# Mutations in an antibody Fv modelled against methylmalonyl-CoA epimerase

The target was methylmalonyl-CoA epimerase from Chloroflexota.

Target sequence: MFRRLDHVGIVVHDLEASIQTYCQQLGFTLLSRVSIPEQLVEAAFLDGGNSTIELIAPTDTTSGTARFLANRGEGTHHVCYEVDDIEAALKTLQERGLRLIDETPRRGVHGLVAFVHPKAAHGVMIELLQKDSHAH

Starting Fv, with each chain numbered sequentially: VH: QVQLVQSGAEVKKPGASVKVSCKASGYTFTSHWMHWVRQAPGQGLEWMGRIVPHNGETKYAPRLQDRVTMTRDTSTSTVYMELSSLRSEDTAVYYCARNGQDGSSYWGQGTTVTVSS VL: DVVMTQSPLSLPVTLGQPASISCKSSQSLIDEFKWDYLNWFQQRPGQSPRRLIYEADSRVSGVPDRFSGSGSGTDFTLKISRVEAEDVGVYYCMQNSPEPWTFGQGTRLEIK

Backbone model:
Amino acid sequence: MFRRLDHVGIVVHDLEASIQTYCQQLGFTLLSRVSIPEQLVEAAFLDGGNSTIELIAPTDTTSGTARFLANRGEGTHHVCYEVDDIEAALKTLQERGLRLIDETPRRGVHGLVAFVHPKAAHGVMIELLQKDSHAH
Amino acid sequence: QVQLVQSGAEVKKPGASVKVSCKASGYTFTSHWMHWVRQAPGQGLEWMGRIVPHNGETKYAPRLQDRVTMTRDTSTSTVYMELSSLRSEDTAVYYCARNGQDGSSYWGQGTTVTVSS
Amino acid sequence: DVVMTQSPLSLPVTLGQPASISCKSSQSLIDEFKWDYLNWFQQRPGQSPRRLIYEADSRVSGVPDRFSGSGSGTDFTLKISRVEAEDVGVYYCMQNSPEPWTFGQGTRLEIK
Repeated sequence: MFRRLDHVGIVVHDLEASIQTYCQQLGFTLLSRVSIPEQLVEAAFLDGGNSTIELIAPTDTTSGTARFLANRGEGTHHVCYEVDDIEAALKTLQERGLRLIDETPRRGVHGLVAFVHPKAAHGVMIELLQKDSHAH
Repeated sequence: QVQLVQSGAEVKKPGASVKVSCKASGYTFTSHWMHWVRQAPGQGLEWMGRIVPHNGETKYAPRLQDRVTMTRDTSTSTVYMELSSLRSEDTAVYYCARNGQDGSSYWGQGTTVTVSS
Repeated sequence: DVVMTQSPLSLPVTLGQPASISCKSSQSLIDEFKWDYLNWFQQRPGQSPRRLIYEADSRVSGVPDRFSGSGSGTDFTLKISRVEAEDVGVYYCMQNSPEPWTFGQGTRLEIK
């Protein structure tokens, strides 16, 4: 079902300070940095070896990211696993009685995505990703 | 262990100000927001506002916005709540509180502020 | 501001019997990730409040399993399957979605 860990999303207060910590002190390589104004966040993608670390900071106190910080503080927001067939994966997880956020896939930037509710996985939000078949 | 230790009880006259402190320990002070909640005698809980210790950013309840100021000192891991122009209805127990990642909550012991003539 | 309305406000219960408290919000508390920003707090006499339930139905570690939360969106319920003497106190729902965060009026649970 799960192919590989695609990325880990980590919510932080200050993207610049977190890049300093992860890149200059821990030694990760910064791959890219993007602003996502429609989600009121900015993000940094770091090379984690065989997967990516995504640092996410709010640009506005009304964002969902800011609400996460208000309630949980800084930390891991989600882990994303690539799957070959997201429809089949969701069906299998539903048959196993796992609580899902999405019962059907939705369109993400890099493919079809769906979320497993964190209460199904001991507080960890799991994102499923079926990558688009195009070479990009 | 996470601990929030507040300053002691205060008796104030109407029109004065009060400043309550909350010293945090047992965690990274800047990683979590700090909230202030008060409770008048025999009454329910009222959210007063919160401060982001990382950058000092605040948000206050609209009913109190003109009279409340929250600050922090990262060198001592301490947050402060100051309420000005005190009225008798400000008599309450004042709590600082922090959320935990597992849904747990950490509350100070409370500071009784009594406003009387 | 989001208005949180609890019922009942006073709840006398016989030891060992179930108890149920309703909380209604003036607007939906669910976000895009299906989190319900609804909490239940318990305040025993003379003590600081403590959270029992977060995210509508998740029990905080160390809270007895006789406490359960349910509901979504605007309608929420706290249940105690078998009331014990230590459960005496005031119970508050609280929303932590939009600021200002707001509490219900409280439900005083007493043993009759």

All structures and outcomes were computed by predicting and comparing complexes, and none was measured.

## Light Glu55Asp

Light Glu55, in CDR-L2, formed a salt bridge with target Arg72 and a backbone hydrogen bond to target Lys119. Shortening it to aspartate left predicted binding about the same, so the starting design remained the current lead. Asp55 only grazed Lys119, which suggested that the salt bridge was dispensable.

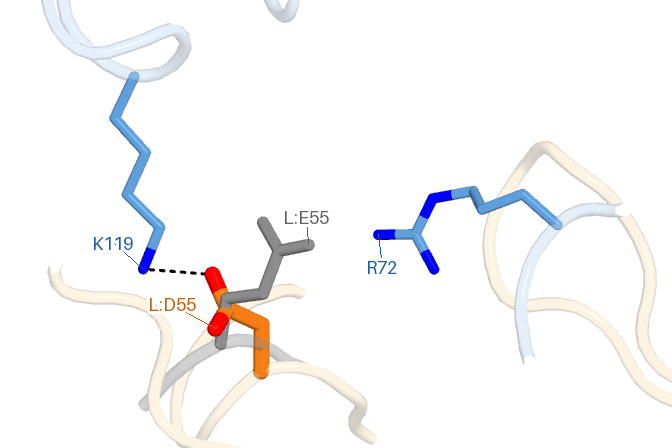
Light Glu55Asp, with the old side chain in gray, the new one in orange, and target Arg72 and Lys119 in blue. In every panel, a dashed line is a polar contact in that particular model; the description keeps to bonds found in a majority of the models.

## Light Tyr54Phe

Light Tyr54, a framework residue in faint contact with target Arg72, was changed to phenylalanine. Computed binding held steady, and the mutation was not kept. Phe54 met Arg72 just as faintly, so the hydroxyl appeared to contribute little.

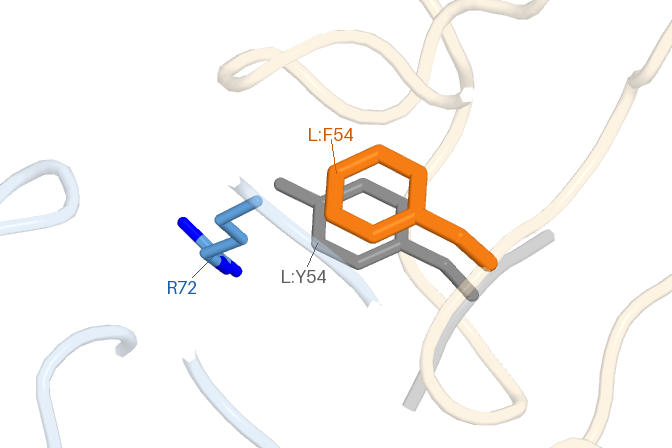
Light Tyr54Phe beside target Arg72.

## Light Asn96Ser

In CDR-L3, serine replaced light Asn96, which had hydrogen-bonded to target Asn71 and rested against it. The design outperformed the start in silico and became the current lead. Ser96 kept a hydrogen bond to Asn71 and added a backbone one, perhaps because the smaller side chain let the loop settle closer to the target helix. Elsewhere, light Asp31 reached target Arg67, while light Asp57 lost its salt bridge with target Arg99.

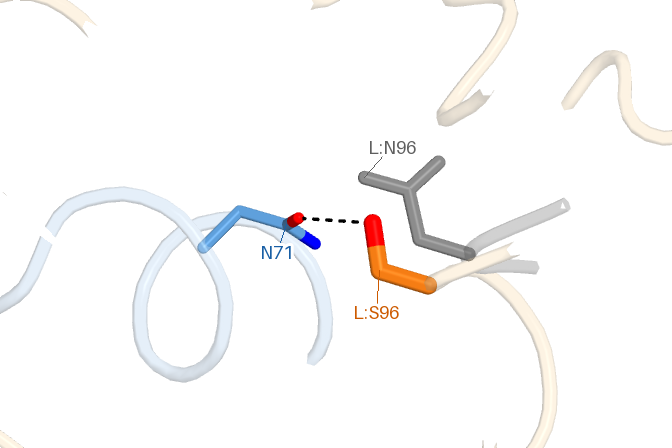
Light Asn96Ser with target Asn71.

## Light Tyr37Asn

The ring of light Tyr37, in CDR-L1, lay against target Arg67 and Asn71. Substituting asparagine caused a large predicted loss, and the design was set aside. The complex could no longer be modelled with confidence, leaving no new contacts to interpret. A short amide probably could not replace the broad surface that the ring offered the helix.

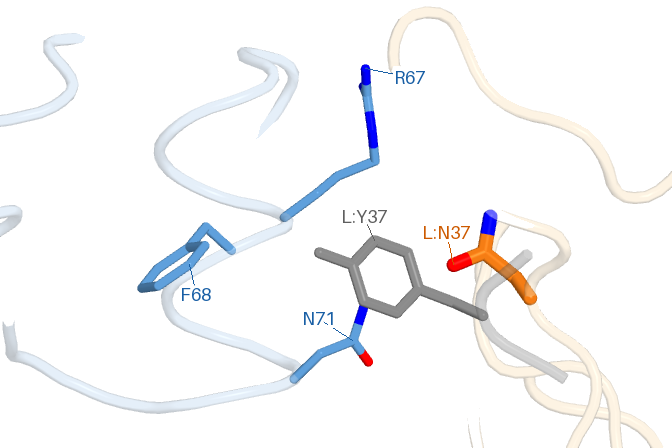
Light Tyr37Asn with target Arg67, Phe68 and Asn71.

## Light Ser96His

Light Ser96, hydrogen-bonded to target Asn71, was mutated to histidine. Predicted binding was far weaker, and serine stayed. No reliable binding geometry emerged, but the order of serine above asparagine above histidine was consistent with limited room beside Asn71.

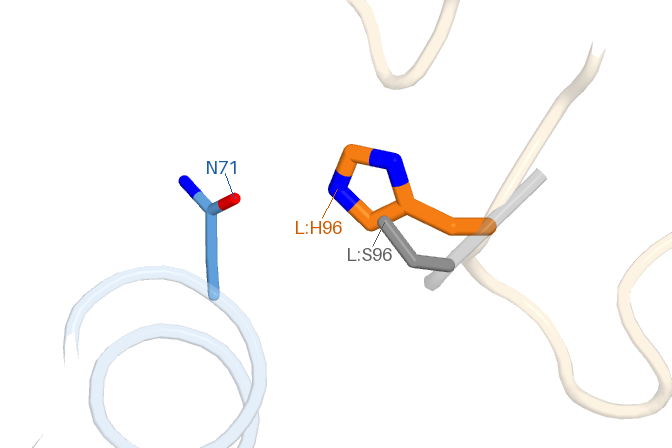
Light Ser96His with target Asn71.

## Light Trp101Arg

Arginine was substituted for light Trp101, a CDR-L3 residue resting on target Ala70. The design underperformed the current lead in silico and was dropped. Arg101 hydrogen-bonded to the Ala70 backbone, and light Asp57 regained its salt bridge with target Arg99. These polar contacts apparently did not make up for removing an indole from a small nonpolar patch.

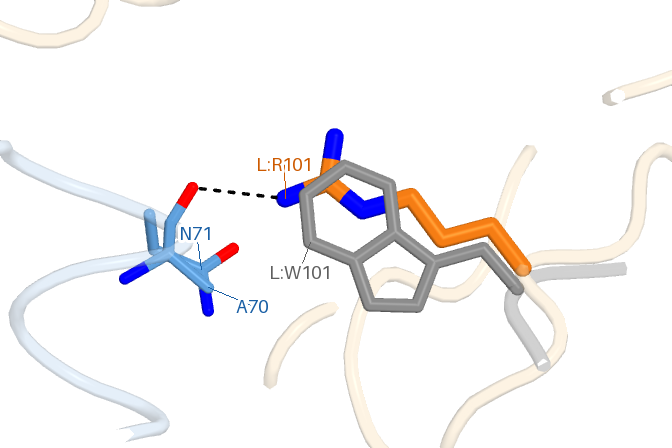
Light Trp101Arg near target Ala70 and Asn71.

## Light Ser97Tyr

Light Ser97, also in CDR-L3, scarcely reached target Arg67. With tyrosine in its place, computed binding went up, and this design became the current lead. Tyr97 lay against Arg67, a plausible source of the gain because aromatic rings pair well with arginine's long side chain and flat tip. Light Trp101 also gained contact with target Asn71, although light Lys34 lost a hydrogen bond to the backbone of target Ile101.

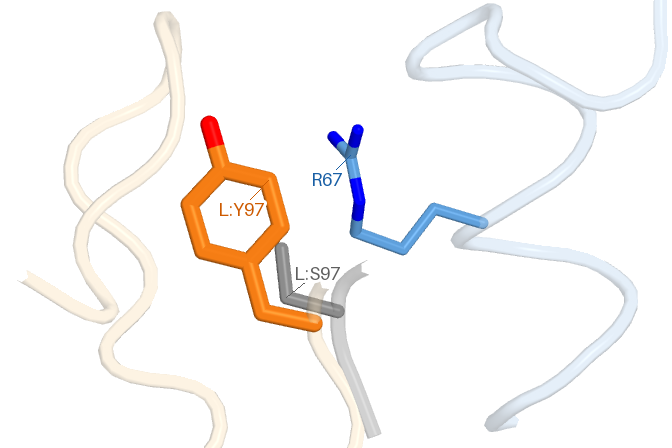
Light Ser97Tyr beside target Arg67.

## Light Asp31Lys

Light Asp31, in CDR-L1, formed a salt bridge with target Arg67, and Asp31Lys reversed its charge. Computed binding fell sharply, so aspartate was retained. Lys31 found no stable partner, and light Tyr37 lost its contact with Arg67. Placing a positive charge near this arginine probably cost both the attraction and some neighboring packing.

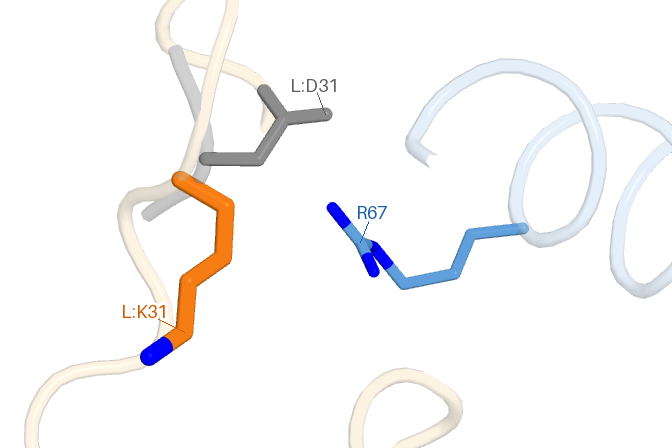
Light Asp31Lys with target Arg67.

## Heavy Gln101Trp with light Glu32Gln and Tyr54Trp

This design combined heavy Gln101Trp in CDR-H3, light Glu32Gln in CDR-L1 and light Tyr54Trp. Gln101 had hydrogen-bonded to the backbone of target Glu74, Glu32 had formed a salt bridge with target Arg67, and Tyr54 had made no lasting contact. The result was a predicted loss, and none of the mutations was kept.

Both tryptophans leaned on target Arg72, with heavy Trp101 adding a backbone hydrogen bond to it, while light Gln32 only brushed target Ile101 and Arg106. Target Arg67 lost its salt bridges to both light Glu32 and light Asp31. That may have outweighed the new packing, though the mutations' separate effects were unresolved.

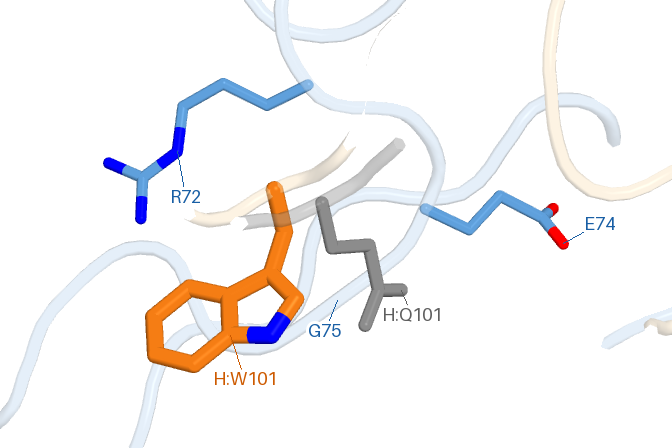
Heavy Gln101Trp with target Arg72, Glu74 and Gly75.

## Light Tyr37Phe

Phenylalanine replaced light Tyr37, removing the hydroxyl from the ring that covered target Arg67 and Asn71. The design matched the current lead in silico without displacing it. Phe37 preserved both contacts, and light Trp35 gained one with target Phe68. Set against the asparagine result, this pointed to the ring as the useful feature.

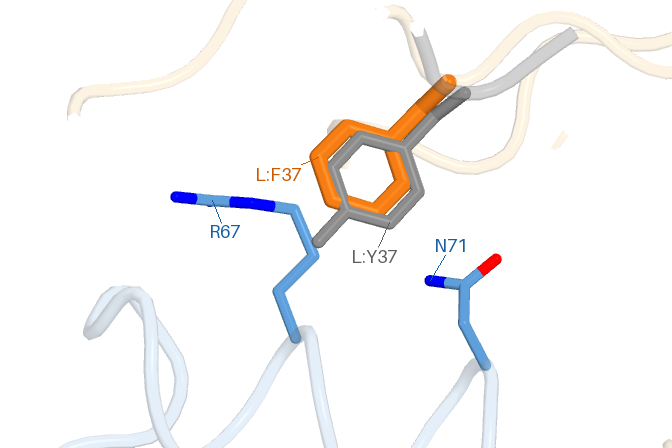
Light Tyr37Phe with target Arg67 and Asn71.

## Heavy Ser31Thr

Heavy Ser31, in CDR-H1, sat against target Glu74, and their backbones shared a hydrogen bond. Changing it to threonine made no appreciable difference to predicted binding, and the current lead stood. Thr31 kept both interactions, as might be expected when a hydrogen bond depends on main-chain atoms.

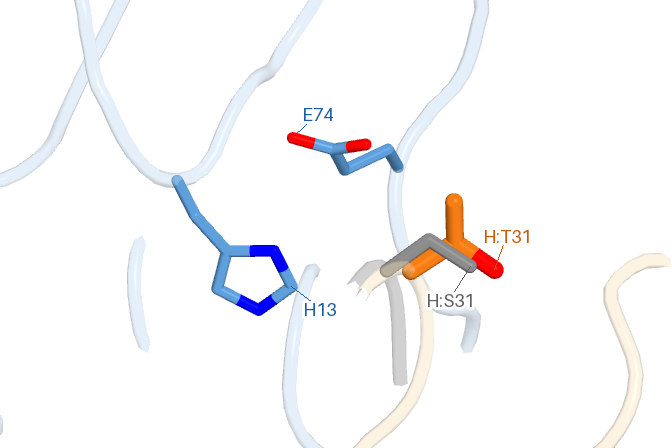
Heavy Ser31Thr near target His13 and Glu74.

## Heavy Gln101Glu

Heavy Gln101, hydrogen-bonded to the backbone of target Glu74, was exchanged for glutamate. Computed binding was essentially unchanged, and glutamine stayed. Glu101 lost that bond and only skimmed target Arg72, while light Lys34 recovered its bond to the backbone of target Ile101. The glutamine's bond was probably either minor or offset elsewhere.

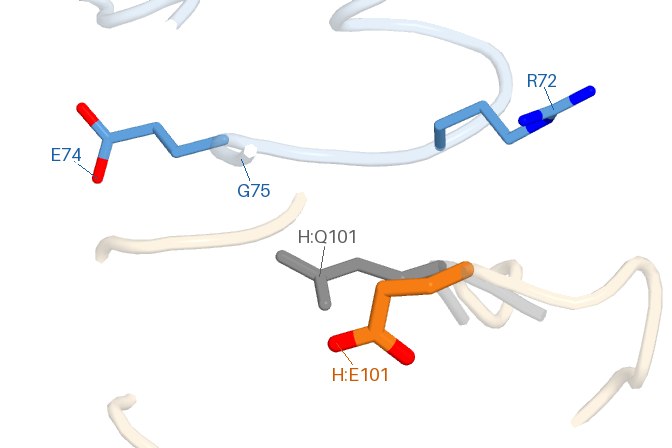
Heavy Gln101Glu with target Arg72, Glu74 and Gly75.

## Light Asp31Thr, Phe33Arg and Asp57Asn

The light chain received Asp31Thr, Phe33Arg and Asp57Asn together. Asp31 and Asp57 had formed salt bridges with target Arg67 and Lys119, respectively, while Phe33 in CDR-L1 had nestled against target His77, Phe115 and Met125. Predicted binding was weaker, and the design was discarded.

Thr31 made no persistent contact, and Asn57 held Lys119 through packing and a hydrogen bond. Arg33 still touched Phe115 but lay near the like charge of target Arg106. Light Glu32 and Tyr37 also let go of Arg67. The disruption around Arg67 resembled that seen with light Asp31Lys, but no single mutation could be blamed.

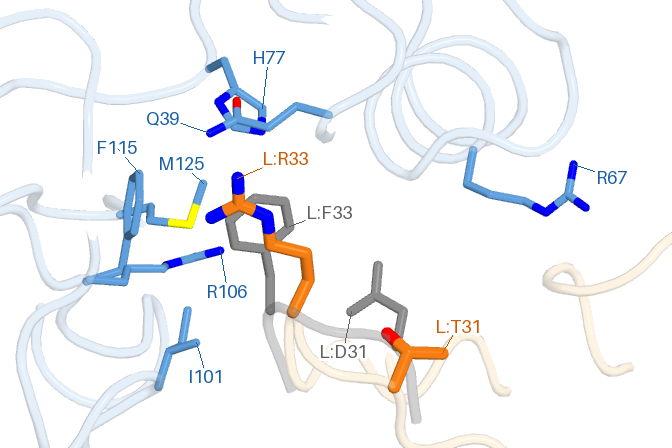
Light Phe33Arg and Asp31Thr among target residues including Arg67, His77, Arg106, Phe115 and Met125.

## Light Phe33Asp and Trp35Met

Light Phe33Asp and Trp35Met removed two aromatic side chains from CDR-L1. Phe33 had contacted target His77, Phe115 and Met125, and Trp35 had contacted target Pro118 and Met125. The pair produced a predicted gain, and the design became the current lead.

Asp33 retained only Met125, Met35 lay against target His117 and Pro118, and light Lys34 regained its hydrogen bond to the backbone of target Ile101. Smaller side chains may have eased the loop's fit, but the contacts did not clearly explain the gain, and neither mutation was tested alone.

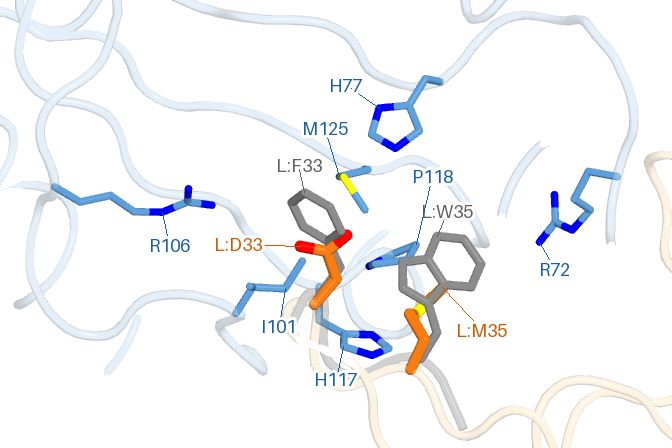
Light Phe33Asp and Trp35Met among target residues including His77, Ile101, His117, Pro118 and Met125.

## Heavy Ser31Thr and Val52Ile with light Asp33Arg

Heavy Ser31Thr was combined with heavy Val52Ile in CDR-H2 and light Asp33Arg. Ser31 had engaged target Glu74, Val52 had grazed target His13, and Asp33 had rested on target Met125. Predicted binding was stronger, and all three mutations were carried forward.

Thr31 and Arg33 kept their predecessors' contacts, while Ile52 lightly touched target His13 and Thr61. Such small changes left the gain unexplained. Ser31Thr had been neutral on an earlier lead, hinting at a role for the other mutations without separating them.

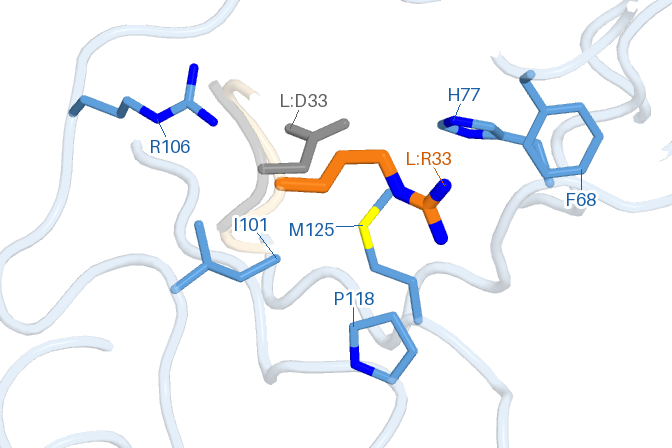
Light Asp33Arg with target Phe68, His77, Ile101, Arg106, Pro118 and Met125.

## Heavy Glu57Tyr with light Tyr37Lys

Heavy Glu57Tyr altered a CDR-H2 residue at the edge of target Thr61, while light Tyr37Lys replaced the ring lying on target Arg67 and Asn71. The design underperformed the current lead by a wide margin in silico and was not adopted.

Tyr57 remained marginal to Thr61, Lys37 hardly reached Asn71, and light Asp31 lost its salt bridge with Arg67. Trading a ring for a positive charge beside Arg67 was a plausible cause, in line with the other light Tyr37 variants, although the heavy mutation may have contributed.

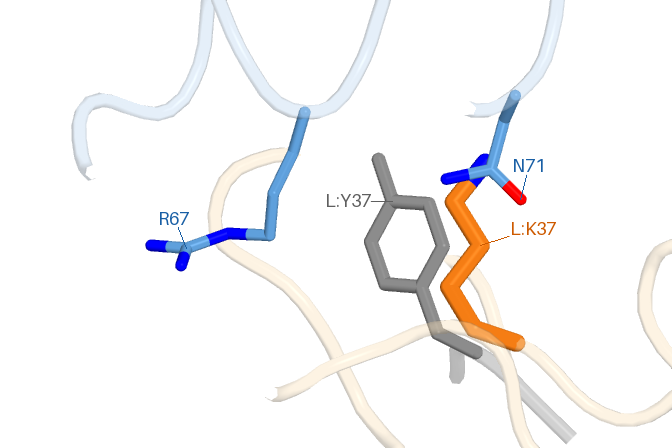
Light Tyr37Lys with target Arg67 and Asn71.

## The combined mutations

The best design carried heavy Ser31Thr and Val52Ile with light Phe33Arg, Trp35Met, Asn96Ser and Ser97Tyr. It far outperformed the start in silico, and its interface was predicted with confidence.

Final sequence: VH: QVQLVQSGAEVKKPGASVKVSCKASGYTFTTHWMHWVRQAPGQGLEWMGRIIPHNGETKYAPRLQDRVTMTRDTSTSTVYMELSSLRSEDTAVYYCARNGQDGSSYWGQGTTVTVSS VL: DVVMTQSPLSLPVTLGQPASISCKSSQSLIDERKMDYLNWFQQRPGQSPRRLIYEADSRVSGVPDRFSGSGSGTDFTLKISRVEAEDVGVYYCMQSYPEPWTFGQGTRLEIK

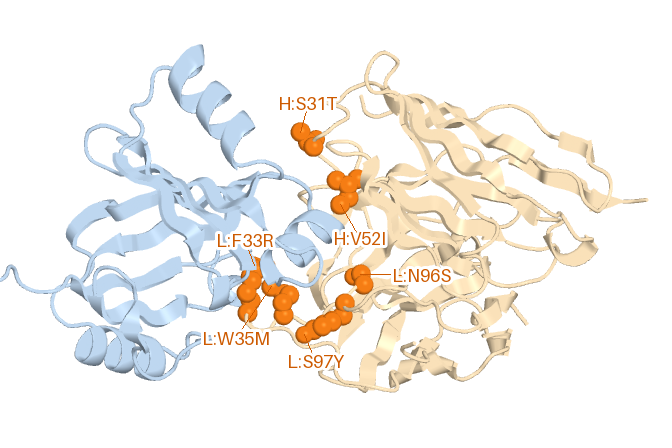
The whole final complex, with the target in pale blue, the binder in pale orange and side chains that differ from the start as orange spheres.

## What the predictions favored

The clearest preferences lay along the target helix bearing Arg67, Ala70 and Asn71. Around Arg67, the predictions favored an acidic light Asp31, probably supported by light Glu32, and aromatic rings at light positions 37 and 97. Tyrosine and phenylalanine served about equally at 37. Beside Asn71 they favored a small hydrogen-bonding serine at light 96, and over Ala70 a tryptophan at light 101.

Heavy Trp33, His54 and Asn99 extended the modelled interface from this helix to target His13 and Asp14, but were never varied. Conservative changes were tolerated at light 54 and 55 and at heavy 31 and 101. Alongside light Met35, designs with either charge at light 33 gave predicted gains, so no simple charge rule applied there.

The predictions argued against removing the ring at light 37, adding bulk at light 96, replacing light Trp101 with arginine, or bringing positive charge toward target Arg67. Above all, they favored a binder that surrounded this arginine with carboxylates and aromatic rings while leaving room for target Asn71.